Design review of a nanobody against a DUF2218 domain-containing protein

Target, a DUF2218 domain-containing protein or one domain of it: MPLSRAEIATPSGERLMSRLCQHWAHKFDVEQSEQQATITFEAGTCLMYAEPERLLVSIETLEEEHLDQLEGVVESHLVRMAKDEPLEIVWEN

Starting nanobody (VHH): EVQLVESGGGLVQAGESLRLSCAASGSISSMTMVGWYRQPPGKQREGVAAIMPKNKIIYAESVKGRFAISKANAKNTVYLQMNSLRPEDTAVYYCKVLRFFQRYWGQGTQVTVSS

Modelled complex:
Amino acid sequence: MPLSRAEIATPSGERLMSRLCQHWAHKFDVEQSEQQATITFEAGTCLMYAEPERLLVSIETLEEEHLDQLEGVVESHLVRMAKDEPLEIVWEN
Amino acid sequence: EVQLVESGGGLVQAGESLRLSCAASGSISSMTMVGWYRQPPGKQREGVAAIMPKNKIIYAESVKGRFAISKANAKNTVYLQMNSLRPEDTAVYYCKVLRFFQRYWGQGTQVTVSS
Repeated sequence: MPLSRAEIATPSGERLMSRLCQHWAHKFDVEQSEQQATITFEAGTCLMYAEPERLLVSIETLEEEHLDQLEGVVESHLVRMAKDEPLEIVWEN
Repeated sequence: EVQLVESGGGLVQAGESLRLSCAASGSISSMTMVGWYRQPPGKQREGVAAIMPKNKIIYAESVKGRFAISKANAKNTVYLQMNSLRPEDTAVYYCKVLRFFQRYWGQGTQVTVSS
């Protein structure tokens, strides 16, 4: 079942989630509320839920190779948007 | 809690069609994703088709052009039209819904395609 999850310790979850959504809003369908976001890529869905001290991320695809690709894309963008804040992102299947 | 019940499976000949249904106990119009997965004999469960937000539809490459997923929100039902069936489509087919971070599976329905 192509599904990956990450729980990212960060006090910046809402800001990171919002920046990620803004980055992709011109290319993909993005639905966002204050604490929740869904980004619909061509090959799958990325869900985010922001809590005060962590950001939850879930990626689901139909095929395993697309899951690996989306993990890398989402991770690299989150790290870049965090700038000086170190993020530890561990994907669990 | 959402309960899902699949129906419409059976034994068919290669080249024939089947239509699967998945009745949900709750509103499917509010689900983040609804989809069909299958488990071929002796293999891992694999994705078949999904309806994502704003009715964006994705298909596994192996079923593109042959299968069509749809939903009827008023009936809380998801469908899978399977045309031009092949022996490799033989599997237990499962309905799945995703309500944000919550995932729900049906019990499955058997589809067997004989040559």

The site was a face of target strands bordered by loops. Its exposed L47, Y49 and L56 lay under the binder's CDR3, while CDR2 reached target D29, the stretch from T40 to T45, and L62. Target E60 met both CDR3 and the framework. Residues are numbered sequentially along each chain, not by an antibody scheme.

All structures and binding changes here were a prediction model's assessment of each variant, and none was measured. Each round mutated the working design, the best so far, and was compared with it.

Round 1. Modeling suggested that, upon F100W and F101Y, the binder lost much of its affinity for the target. In CDR3, F100 had rested against target Q36, L47 and Y49, and F101 had covered target L47 to Y49 and L56 to S58. The variant could not be placed reliably. A larger ring or an added hydroxyl may have fitted this mostly nonpolar patch poorly.

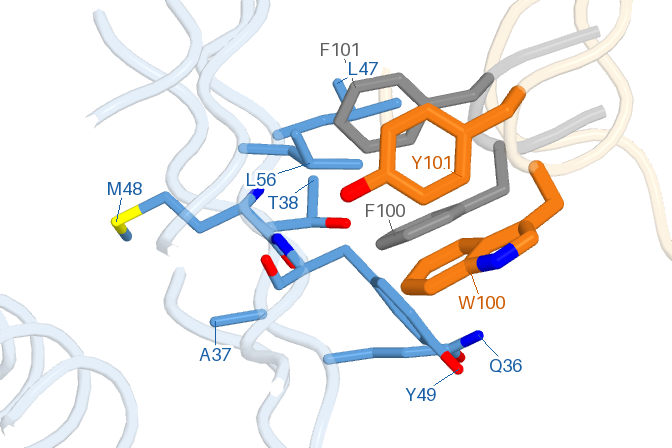
F100W and F101Y laid onto the earlier design's pose near target Q36, L47, Y49 and L56, with old side chains gray, new ones orange and target residues blue. In every panel, a dashed line is a polar contact in that particular model; a bond that most other predictions lack is treated as absent in the text.

Round 2. In the presence of F100L and F101W, predicted binding appeared greatly diminished. This pair shrank one side chain and enlarged the other over target L47 and Y49, and no dependable complex emerged. Keeping both positions hydrophobic was not enough, which suggested that shape mattered too.

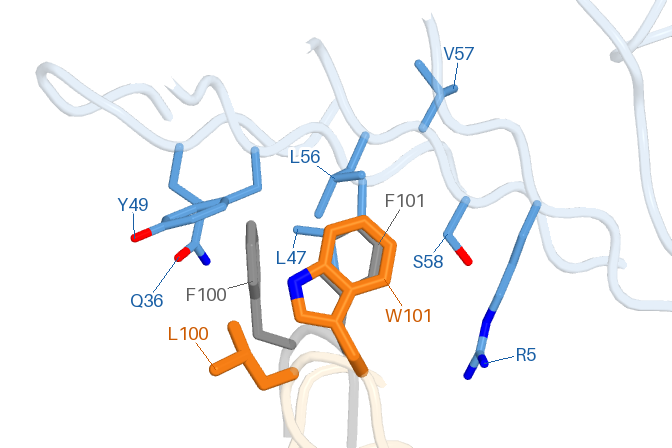
F100L and F101W with target Q36, L47, Y49 and L56.

Round 3. The binder was changed by M52T and I58V, and what followed in the model was a severe impairment of binding. In CDR2, M52 had lain across target T40, G44 and T45, and I58 against target L62. Both replacements were shorter and might have fallen short of those partners, but the variant's placement was too uncertain to tell.

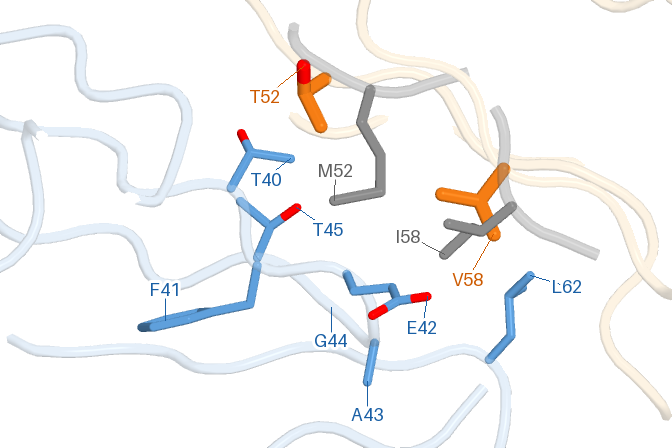
M52T and I58V with target T40, G44, T45 and L62.

Round 4. What was modeled in this case was A50V with M52P, and it appeared to impair binding heavily. CDR2's A50 had only grazed target L62, so valine added bulk at the edge of the contact. Proline removed methionine's reach toward target T40 and G44 and constrained the backbone. Either could explain the absence of a credible binding mode.

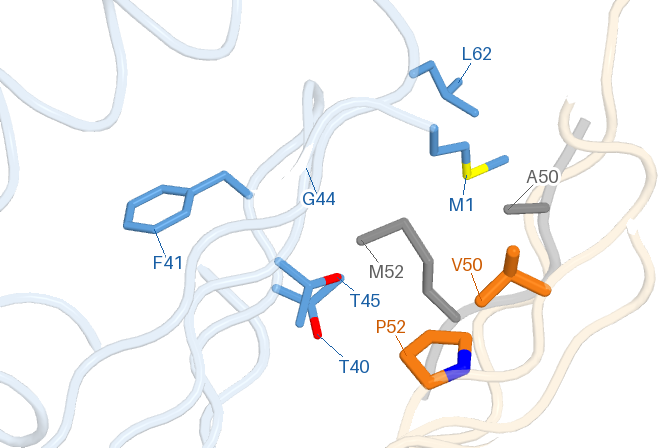
A50V and M52P with target T40, G44, T45 and L62.

Round 5. Modeling suggested that, upon I58L and L98K, the binder's affinity fell sharply. I58 had leaned on target L62, and L98, in CDR3, on target L47. Leucine altered the branching at the first contact, and lysine brought a charge to the second. With no trustworthy arrangement of the complex, the two effects could not be separated.

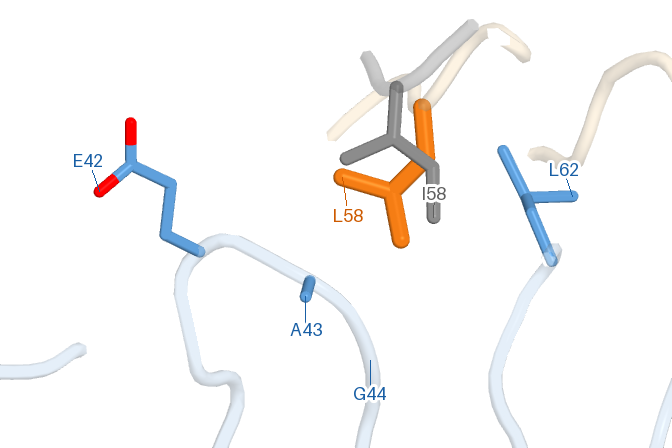
I58L with target E42, A43, G44 and L62.

Round 6. With P53L and R103K present, modeled binding appeared far weaker. CDR2's P53 had skimmed target D29, E31, T38, T40 and T45. CDR3's R103 had touched target L3, hydrogen-bonded to target S58 and formed a salt bridge with target E60, though it sat near the like charge of target R5. Leucine offered nothing to the acids near position 53, and lysine has fewer hydrogen-bond donors than arginine, but the model found no firm placement to test either idea.

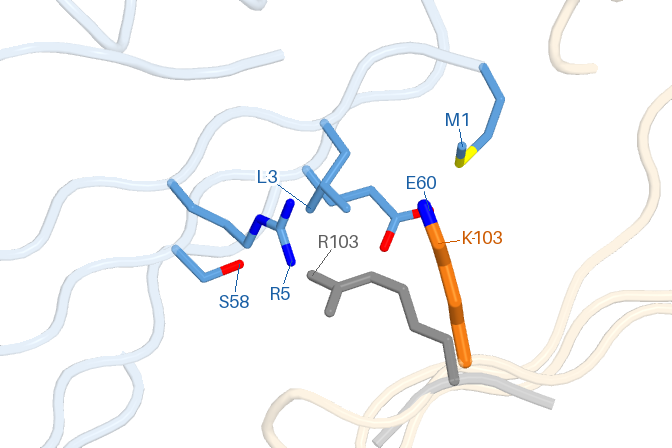
R103K with target L3, R5, S58 and E60.

Round 7. The binder was changed by L98N and F100P, and the predicted result was impaired binding. N98 traded leucine's contact with target L47 for a hydrogen bond to target E60. P100 still touched target L47 but gave up target Q36 and Y49, while binder A50 settled against target L62. The new contacts probably did not repay the lost nonpolar coverage.

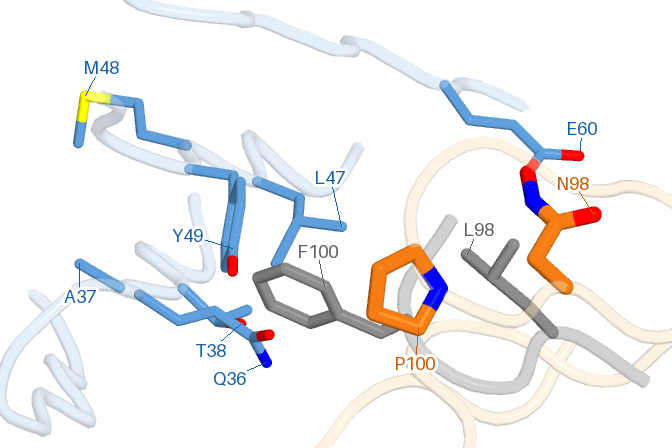
L98N and F100P with target Q36, L47, Y49 and E60.

Round 8. Modeled here was K56R alone, and it appeared to impair binding severely. In CDR2, K56 had hydrogen-bonded to the backbone of target F41 and lain along target E42. Arginine kept the charge, yet the variant could not be positioned with confidence. Its broad guanidinium group may have suited this loop less well than lysine's compact amine.

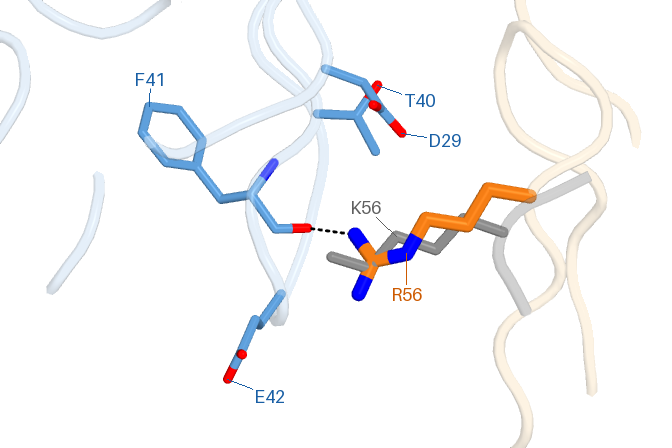
K56R with target T40, F41 and E42.

Round 9. Modeling suggested that, upon T32I and Y59F, the binder gained affinity for the target. In CDR1, I32 touched target L47 as threonine had, now with a wholly nonpolar side chain. In CDR2, Y59 had brushed target L62 and E63, and F59 brushed only L62. A better hydrophobic match at position 32 was plausible, but the contacts changed too little to explain the gain. Both mutations entered the working design.

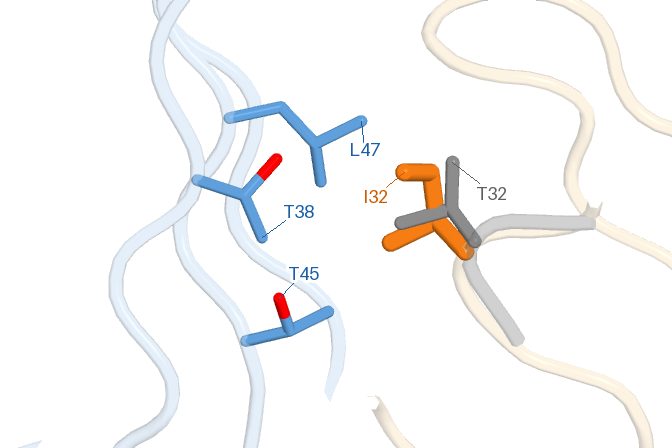
T32I with target T38, T45 and L47.

Round 10. In the presence of K56I and F101M, computed binding appeared greatly diminished. Isoleucine removed the positive charge beside target E42, and methionine replaced the flat ring spanning target L47, Y49 and L56 with a flexible chain. No reliable complex was obtained, and either mutation could have been responsible.

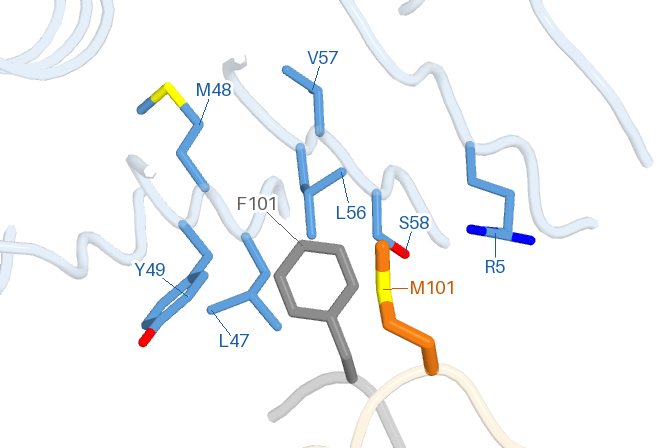
F101M with target L47, Y49, L56 and S58.

Round 11. The binder was changed by I58R and L98G, and a large predicted loss of binding followed. Arginine put a charge where isoleucine had met the nonpolar target L62. Glycine removed the side chain that had touched target L47 and probably loosened CDR3. The model left the variant's position unresolved.

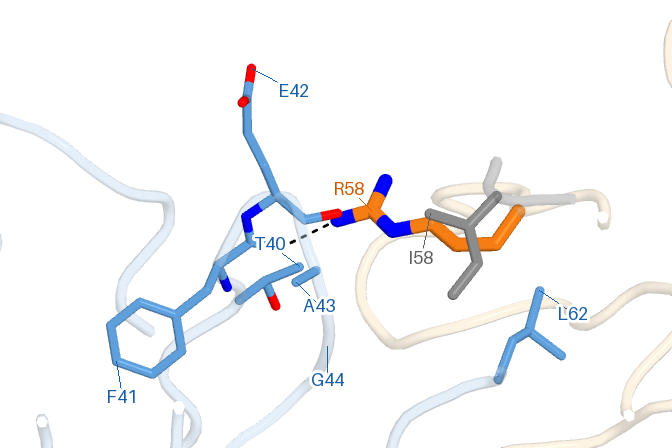
I58R with target E42, A43 and L62.

Round 12. What was modeled in this case was L98R, and it appeared to enhance binding. Where leucine had touched target L47, arginine lay along target E60, formed a salt bridge with it and hydrogen-bonded to target S58. Binding improved in the model even though binder Y37, K96 and F101 lost contact with target L62, M1 and M48, respectively. Arginine's reach and ability to engage both polar partners were the likely cause. Lysine and asparagine had been tried here only alongside other mutations, so their own worth remained unknown. L98R was carried forward.

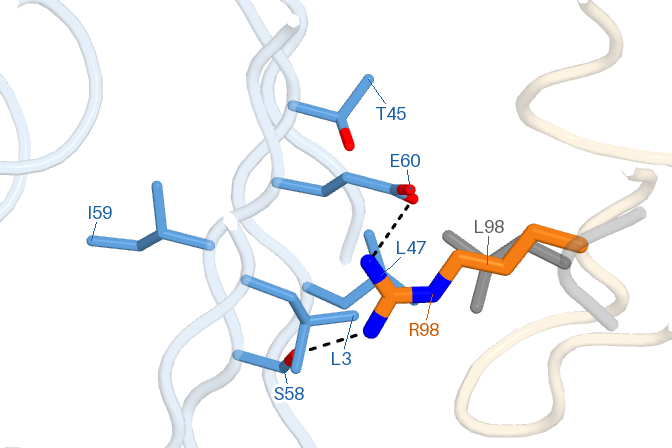
L98R with target L47, S58 and E60.

Round 13. Modeling suggested that, upon P53Y and I58F, the binder lost a great deal of affinity. Aromatic rings replaced both the proline lightly touching the area around target E31 and the isoleucine against target L62. Crowding between CDR2 and the target was possible, though there was no convincing complex to inspect.

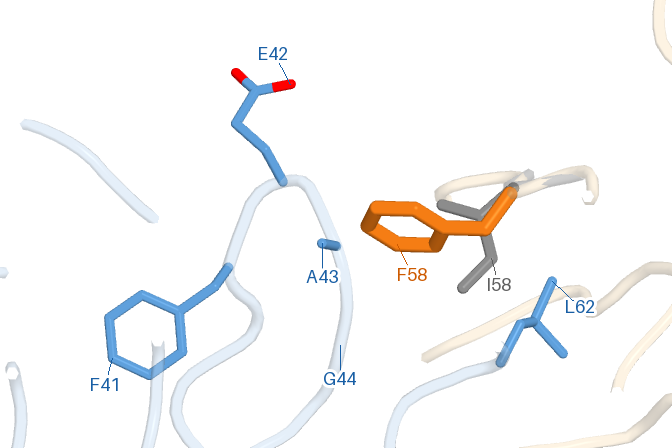
I58F laid onto the earlier design's pose, with target E42, A43 and L62.

Round 14. In the presence of K54I and F100Y, predicted binding appeared much reduced. Isoleucine could not keep the salt bridge from CDR2's K54 to target D29, and tyrosine added a hydroxyl to the ring lying against target Q36 and Y49. The lost charge pair was a natural suspect, but the variant had no settled placement and neither mutation was tested alone.

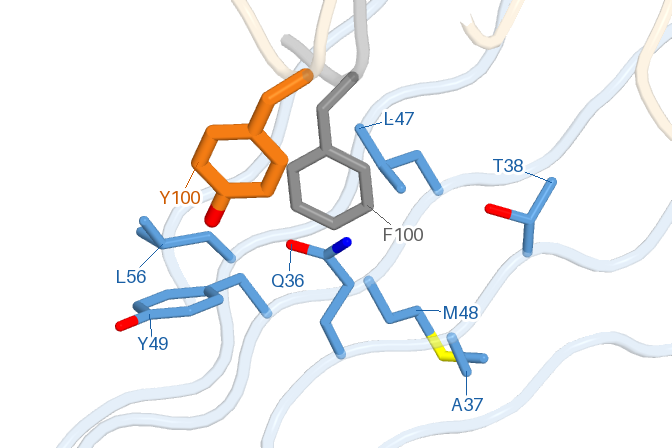
F100Y with target Q36, L47 and Y49.

Round 15. The binder was changed by F100L and F101Y, and modeled binding suffered a severe impairment. L100 touched target L47 in place of Q36 and Y49. Y101 kept target L56 and S58 but lost L47, Y49 and V57. Binder A50 and K54 gained contact with target L62 and D29, respectively, while the backbone hydrogen bond between binder G47 and target L62 disappeared. Neither mutated residue now covered target Y49, which likely contributed to the loss.

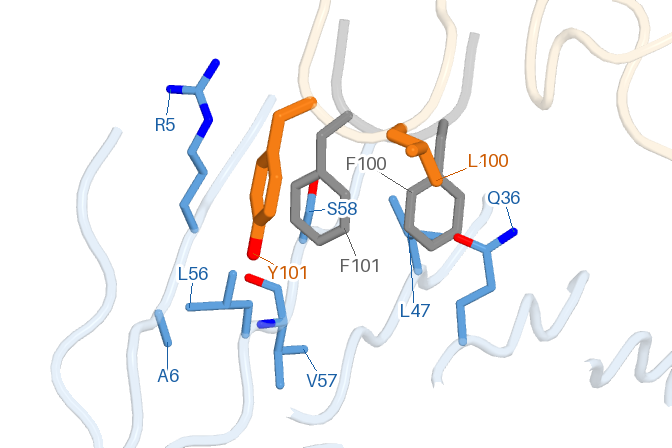
F100L and F101Y with target Q36, L47, L56 and S58.

Round 16. Modeled here were P53R and R103Y, and together they appeared to enhance binding. R53 turned proline's glancing approach into close contact and a salt bridge with target E31. Y103 kept arginine's contacts with target M1 and L3 but gave up its salt bridge to target E60, an acid still paired with binder K96 and R98. Binder K54, K56 and R98 gained contact with target D29, T40 and L47, respectively, and binder M52 lost target T45. The new charge pair and the relief of crowded positive charges in CDR3 could each have helped. Both mutations were kept.

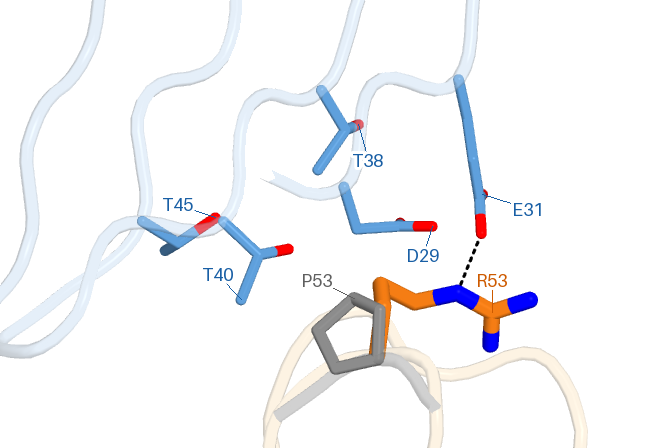
P53R with target D29, E31 and T38.

The round 16 design was the best overall, carrying T32I, P53R, Y59F, L98R and R103Y. It had a confidently modeled interface and was predicted to bind far better than the start.

Final nanobody: EVQLVESGGGLVQAGESLRLSCAASGSISSMIMVGWYRQPPGKQREGVAAIMRKNKIIFAESVKGRFAISKANAKNTVYLQMNSLRPEDTAVYYCKVRRFFQYYWGQGTQVTVSS

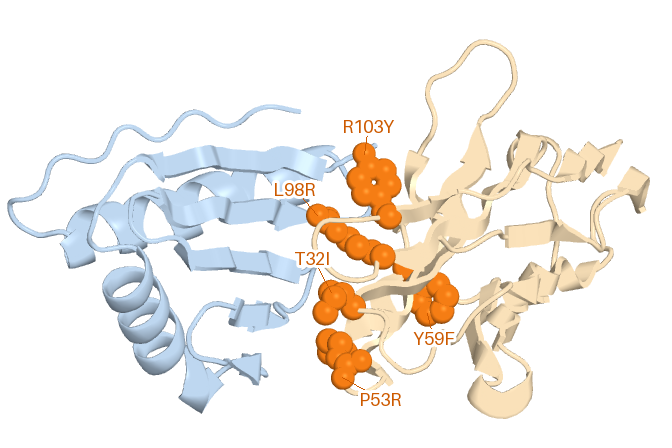
The whole final complex, with the target pale blue, the binder pale orange and side chains that differ from the start as orange spheres.

The predictions favored a nonpolar center with positive charges around it. Binder F100 and F101 covered the patch around target L47, Y49 and L56, and every variant that altered either fared worse, although each carried two mutations. Binder I32 adjoined them on target T38 and L47. Binder M52 against target T40 and G44, and I58 against target A43 and L62, supplied further hydrophobic contact, with the same caveat about paired mutations. Binder Y103 and W105 covered the target's N-terminus.

At the rim, the favored design matched target acids with long basic side chains: binder R53 with E31, K54 with D29, K56 with E42, and K96 and R98 with E60, which also took a hydrogen bond from binder Y37. The clearest evidence came from the single mutations, which favored arginine over leucine at 98 and lysine over arginine at 56. The predictions argued against resizing the phenylalanines or adding hydroxyls to them, shortening M52, replacing I58, stripping the charges from K54 or K56, and assuming that a conservative substitution would be harmless.